# Reshaping a minibinder's interface with CbpM

The starting design was a 79-residue helical minibinder modelled against CbpM, a chaperone modulatory protein from Rhodobacterales.

Target sequence: MKPATVQTAVVVSLSLDELCRFCQADRNWIIDLVEHGVLEPEGASVQSWQFHSVSIARAKKARRLNRDLGVNTAGVALVLDLLAEREEMLRRLAVLGDG

Starting binder: MSRRIRERIKKLKSKPDEEKIKVIKVIFKIFAQIVKENPSLKDEILERLYEIVKEVFGDSPGFEEALREIIKELEELLQ

In silico complex, binder last:
Amino acid sequence: MKPATVQTAVVVSLSLDELCRFCQADRNWIIDLVEHGVLEPEGASVQSWQFHSVSIARAKKARRLNRDLGVNTAGVALVLDLLAEREEMLRRLAVLGDG
Amino acid sequence: MSRRIRERIKKLKSKPDEEKIKVIKVIFKIFAQIVKENPSLKDEILERLYEIVKEVFGDSPGFEEALREIIKELEELLQ
């Protein structure tokens, strides 16, 4: 029986094959993302990996950078981390503006 | 520069200059848009971009070429 998470977002654990299916992505592509730290599943091995459902959106974003802009996986990891840094800076500005 | 960003740059440094330039162009487009919407961040963003380019290319002979391409992209975005 699966317990419900009442006060937080739905948490879904996905296997590697399930994530590949949701993202329409090659298995080797997703493994490459994990190796570069773009995705951080639980588990000790490829066969036991458990991905949080937010990995779907992150993998799709990585795929767009790779396919549409020609950015290699090392570059995807860098770009995504710089985007997160930007969002934090903008969040701080919005807080100051609200006050 | 954060430790996480340094780790990402380390993996990028081993790539051919052509691949590095593609990555840097994307970063400049993102940061140029931030500057366009938030002009007060211009000096901070430019310093940040210079640090990234310097770390990615290091002493590579491609550094000046990368800067020229980046400046060209920046001029197009800030029109």

The binder's first two helices lay across a hydrophobic strip of the target that included A74, G75, L78, V79 and L82. Around it, binder R4 and R8 formed salt bridges with target D81, and binder R48, on helix 3, paired with target E85.

All structures and effects here came from computational prediction, with no laboratory measurement. Each step made substitutions in the binder and compared the variant with the working design, the best one up to that point.

## The loop after helix 2 and the central helices

Step 1 set N38L with I45Q against the starting design, and the variant was predicted to bind far tighter. In the loop after helix 2, N38 had only grazed target L90 and L93, whereas leucine packed against both, as suits a nonpolar side chain. Position 45, on helix 3, brushed target M89 before and after. The added packing was a plausible contributor, although neither substitution was tested alone. Both entered the working design.

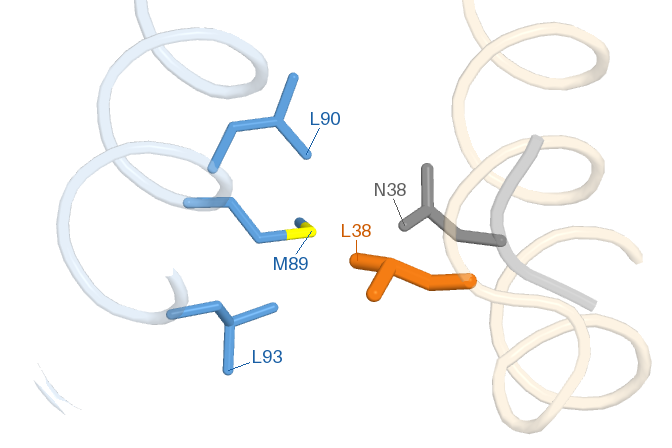
N38L beside target M89, L90 and L93, with the old side chain gray, the new one orange and target residues blue. The close-ups each come from a single predicted structure, whose polar contacts are dashed; some don't hold up in repeat predictions, and the text doesn't count them.

Step 2 tried K11R with V26Q, and the predicted verdict was a badly impaired binder. K11, on helix 1, had only skimmed the target, while V26, on helix 2, had rested on target L69 and V79. The variant could not be placed reliably, but a polar amide probably suited those greasy neighbors poorly.

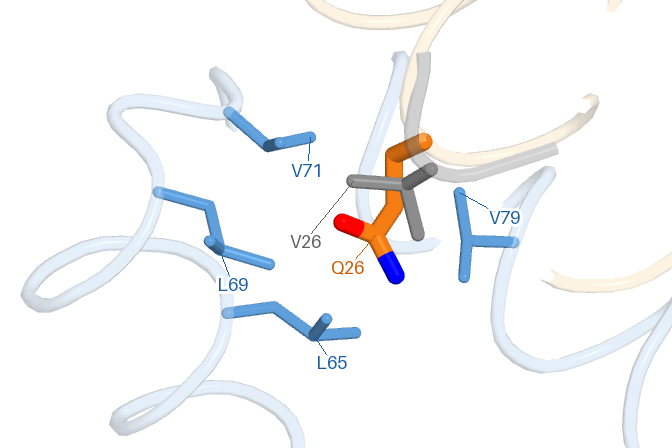
V26Q with target L65, L69, V71 and V79.

Step 3 examined R8Y with I34K, which sharply diminished predicted binding and left the pose uncertain. R8, on helix 1, had hydrogen-bonded to the backbone of target H36 and G37 while pairing with D81, a combination tyrosine could not reproduce. Lysine at 34 also introduced a positive charge where isoleucine had packed against target R86 and M89.

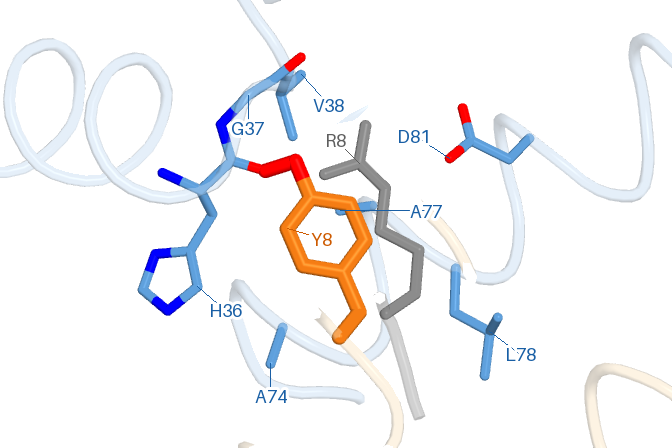
R8Y with target H36, G37, A77, L78 and D81.

In step 4, V23A with I27V gave a variant expected to bind tighter than the working design. Both shortened side chains on helix 2. A23 touched target G75 more lightly than valine had, and V27 kept the packing on target L78 and L82. Binder L12, I30 and F31 gained contacts, suggesting that less bulk let the helices settle closer. Both substitutions were carried forward.

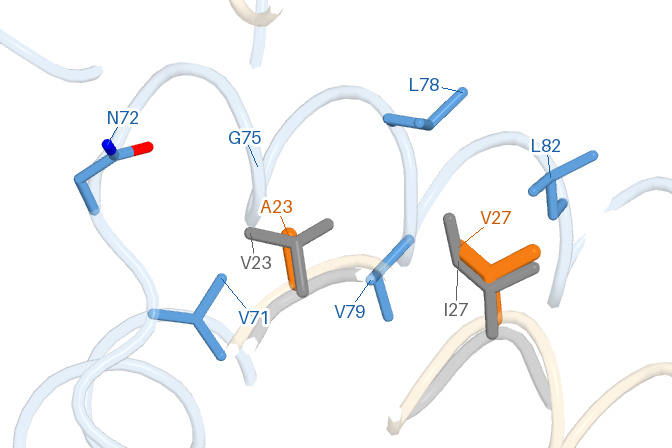
I27V and V23A with target G75, L78, V79 and L82.

Step 5 combined I24M with the reversion L38N, and the computed verdict was a much poorer binder. Neither residue at 24 made lasting contact with the target. Asparagine at 38 gave up leucine's packing on target M89, L90 and L93, the most visible loss, though methionine could have acted within the binder's own fold.

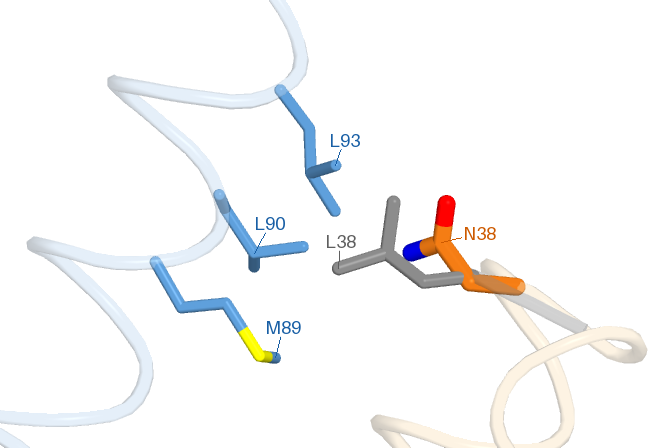
L38N with target M89, L90 and L93.

## Helix 1 and its neighboring contacts

Step 6 examined L12F with E19D, and modelled binding fell steeply, with no dependable pose. L12 had lain on target A74 and G75, where an aromatic ring may have been too bulky. E19, on helix 2, had hydrogen-bonded to target N72, and aspartate offered the same charge with less reach.

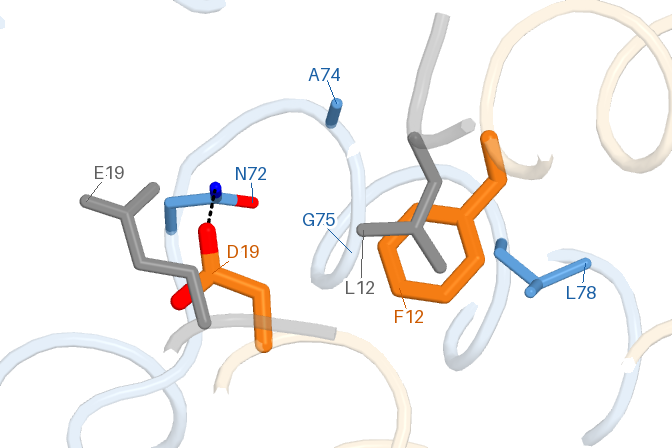
L12F and E19D with target N72, A74, G75 and L78.

Step 7 compared R8E plus L38Y with the working design and predicted far weaker binding. Glutamate at 8 still packed on target A77 and L78, but lost the backbone hydrogen bonds and put a negative charge beside target D81. Tyrosine at 38 retained target L90 and L93 but not M89. Replacing a salt bridge with repulsion seemed the likelier cause.

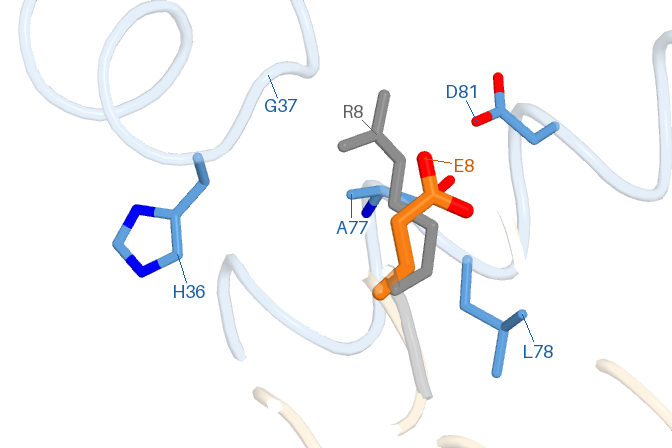
R8E with target H36, G37, A77, L78 and D81.

For E19L with V26R, in step 8, the prediction was a severely impaired binder without a trustworthy pose. Leucine could not make E19's hydrogen bond to target N72, and arginine brought a long, charged side chain to where V26 had met target V79. As with glutamine earlier, polarity at 26 may have been costly.

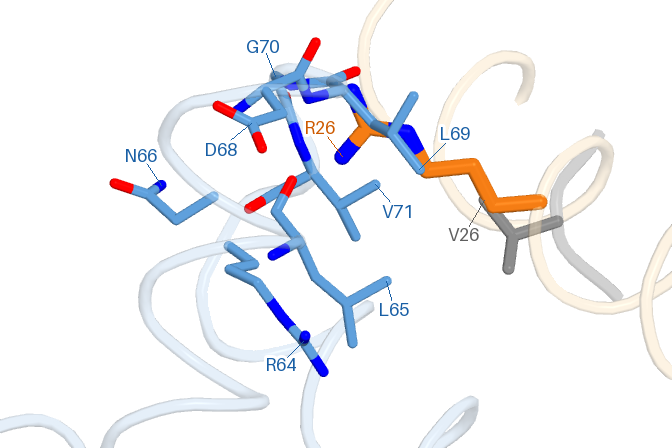
V26R, with the variant laid onto the earlier design's pose, near target L65, D68, L69 and V71.

Step 9 examined L12V with E37V, which greatly reduced expected binding and left the placement unresolved. Valine may have been too short to cover target A74 and G75 as L12 had. At the end of helix 2, valine also could not replace E37's salt bridge with target R86. Both positions received a residue that forms helices less readily.

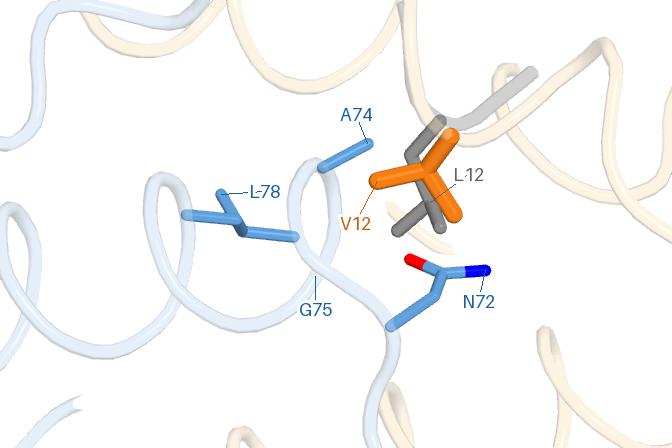
L12V with target N72, A74, G75 and L78.

In step 10, the variant carrying K11A and Q45L was predicted to bind much more weakly, and no convincing pose emerged. Alanine removed the amine that had bonded to the backbone of target E35. Q45 had packed on target M89, which leucine should also suit, so the earlier contacts did not fully explain so large a drop.

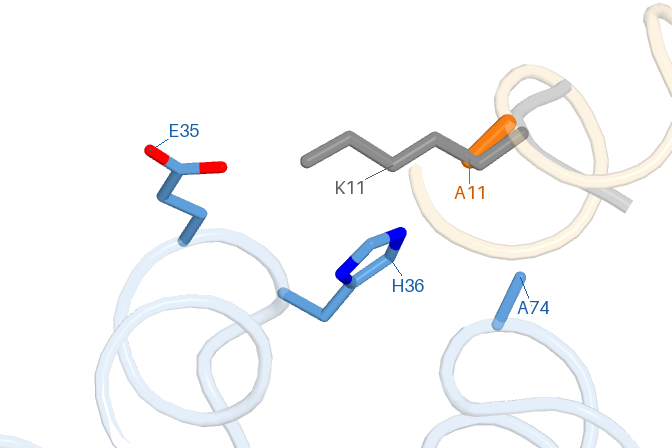
K11A with target E35, H36 and A74.

## Helix 3 and the middle of helix 2

Step 11 tested L41V with R48M, and the modelled verdict was a far worse binder. L41, in the loop, had packed on target M89, which the shorter valine scarcely reached. Methionine at 48 only brushed target L82 and E85, with no charge to sustain the salt bridge. Either loss could have mattered.

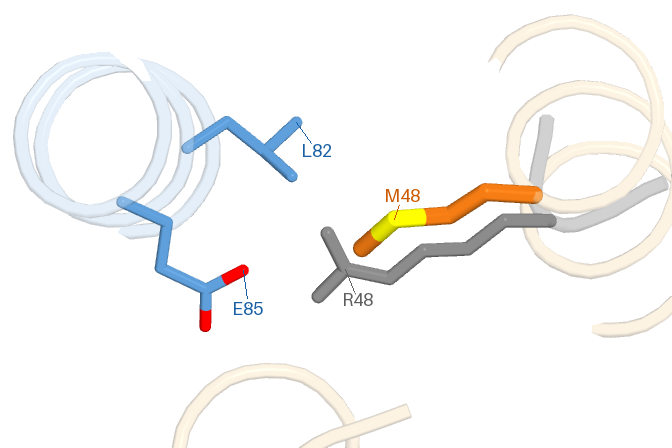
R48M with target L82 and E85.

Step 12 examined F31W with R48E, and predicted binding dropped heavily, leaving no credible pose. F31, on helix 2, had packed on target L82, where tryptophan may have lacked room. Glutamate at 48 would have faced target E85 with a like charge.

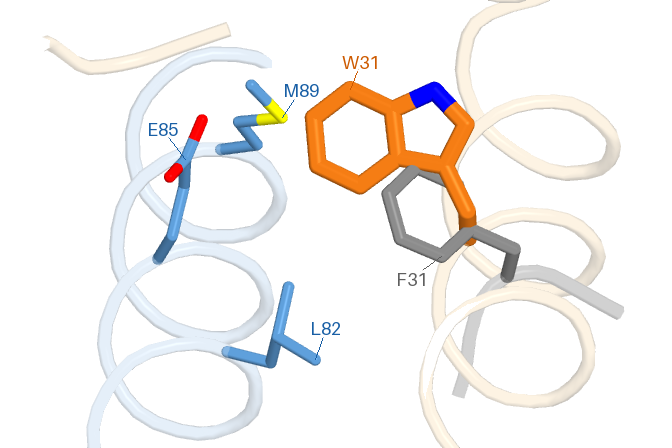
F31W with target L82, E85 and M89.

In step 13, the K15T and I30M variant was expected to bind about as well as the working design. Threonine, in the loop after helix 1, grazed target N72 and A74 just as lysine had. Methionine at 30 traded target V79 for L82 while keeping L83 and R86, apparently an even exchange of packing. Neither was adopted.

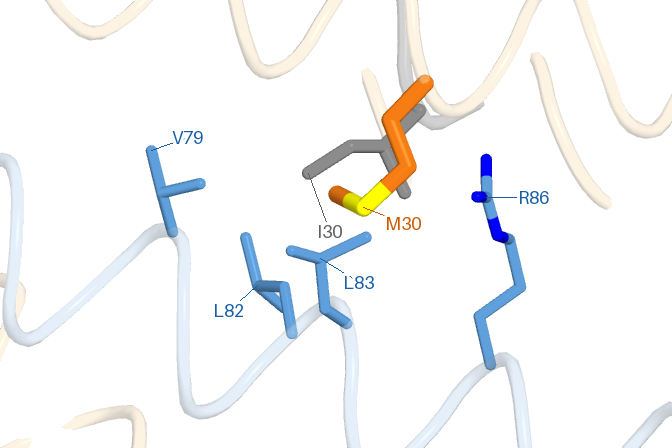
I30M with target V79, L82, L83 and R86.

Step 14 paired A23Y with R48N, for a predicted verdict of greatly impaired binding and an undetermined pose. A23 had sat by target V71, G75 and V79, probably too confined a space for tyrosine. Asparagine at 48 was short and neutral, unable to form a salt bridge with target E85.

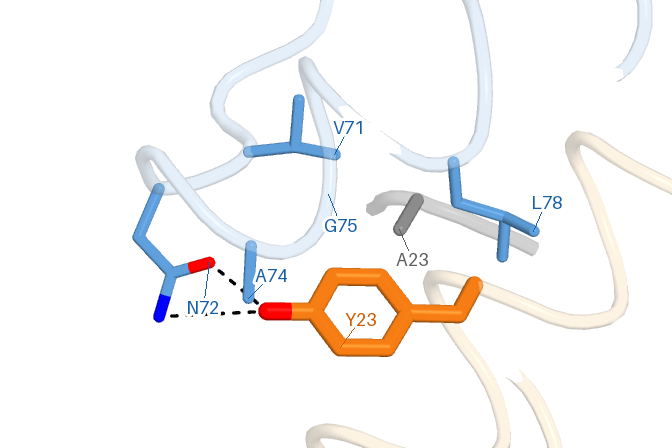
A23Y with target V71, N72, A74, G75 and L78.

## The polar rim and the end of helix 2

Step 15 examined K15E with R48K, and together they enhanced predicted binding. Where K15 had made only glancing contact, glutamate hydrogen-bonded to target N72 and packed on A74, while binder E19 went from bonding with N72 to resting against it. Lysine at 48 preserved the salt bridge with target E85, and binder S2 gained a hydrogen bond there. These contacts may have shared the benefit, and both substitutions joined the working design.

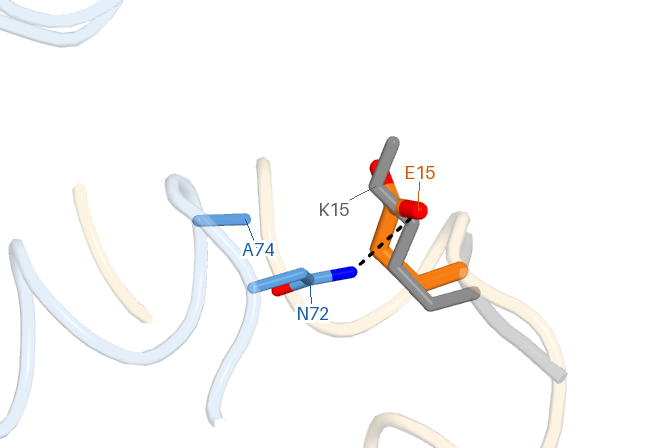
K15E with target N72 and A74.

In step 16, E19D with E37K gave a variant predicted to bind much like the working design. Aspartate still rested on target N72. Lysine at 37 lost the salt bridge to target R86 but packed on L90, and binder Q33 hydrogen-bonded to R86, perhaps compensating. This cast suspicion on the position 12 substitutions in steps 6 and 9, though the background had changed. The pair was not kept.

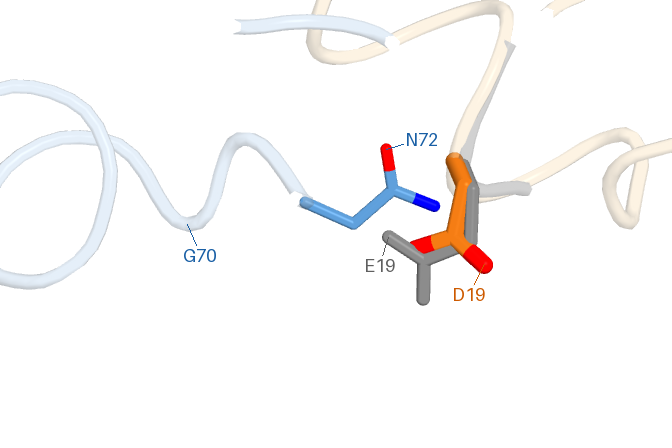
E19D with target G70 and N72.

Step 17 tried I34V with L38N, and the computed verdict was a roughly equivalent binder. N38 again only grazed target L90 and L93, while V34 kept target R86 and added M89. That contact may have offset the loss, so leucine's value at 38 appeared to depend on context. The working design stood.

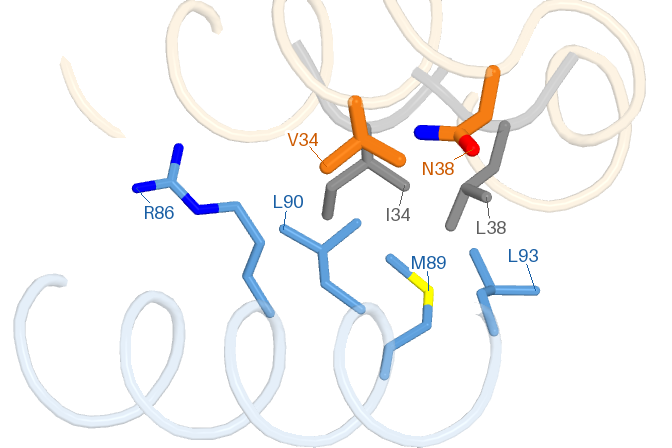
L38N and I34V with target R86, M89, L90 and L93.

## The whole interface

The best design carried K15E, V23A, I27V, N38L, I45Q and R48K. It had a confidently modelled interface and was predicted to bind far better than the start.

Final binder: MSRRIRERIKKLKSEPDEEKIKAIKVVFKIFAQIVKELPSLKDEQLEKLYEIVKEVFGDSPGFEEALREIIKELEELLQ

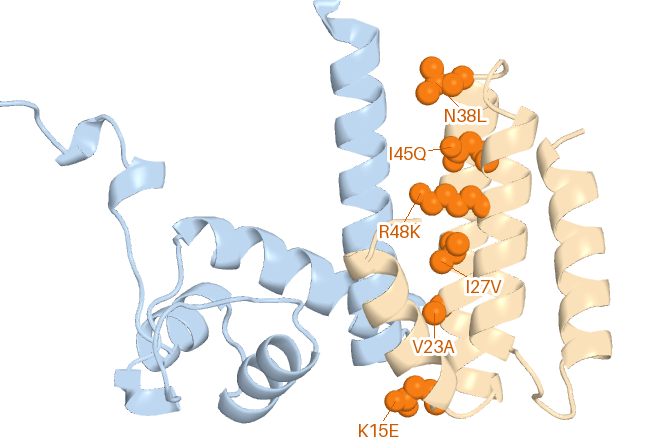
The final complex, with the target pale blue, the binder pale orange and side chains that differ from the start as orange spheres.

Because substitutions came in pairs, preferences at single positions remained inferences. Along the target's hydrophobic strip, the predictions favored closely fitted nonpolar binder residues: leucine at 12, a small residue at 23, valine at 26 and 27, isoleucine or methionine at 30, and phenylalanine at 31. Binder L38 and L41 extended the packing toward target M89, L90 and L93, although L38 was not always needed.

Around that core, the predictions favored arginine at binder position 8 for target D81 and the nearby backbone, lysine at 11 near target E35, glutamate at 15 for target N72, and a positive charge at 48 for target E85. Positions 19 and 37 tolerated some change. The predictions argued against bulkier aromatics at 12, 23 and 31, polar side chains at 26, and neutral or acidic replacements at 8 and 48.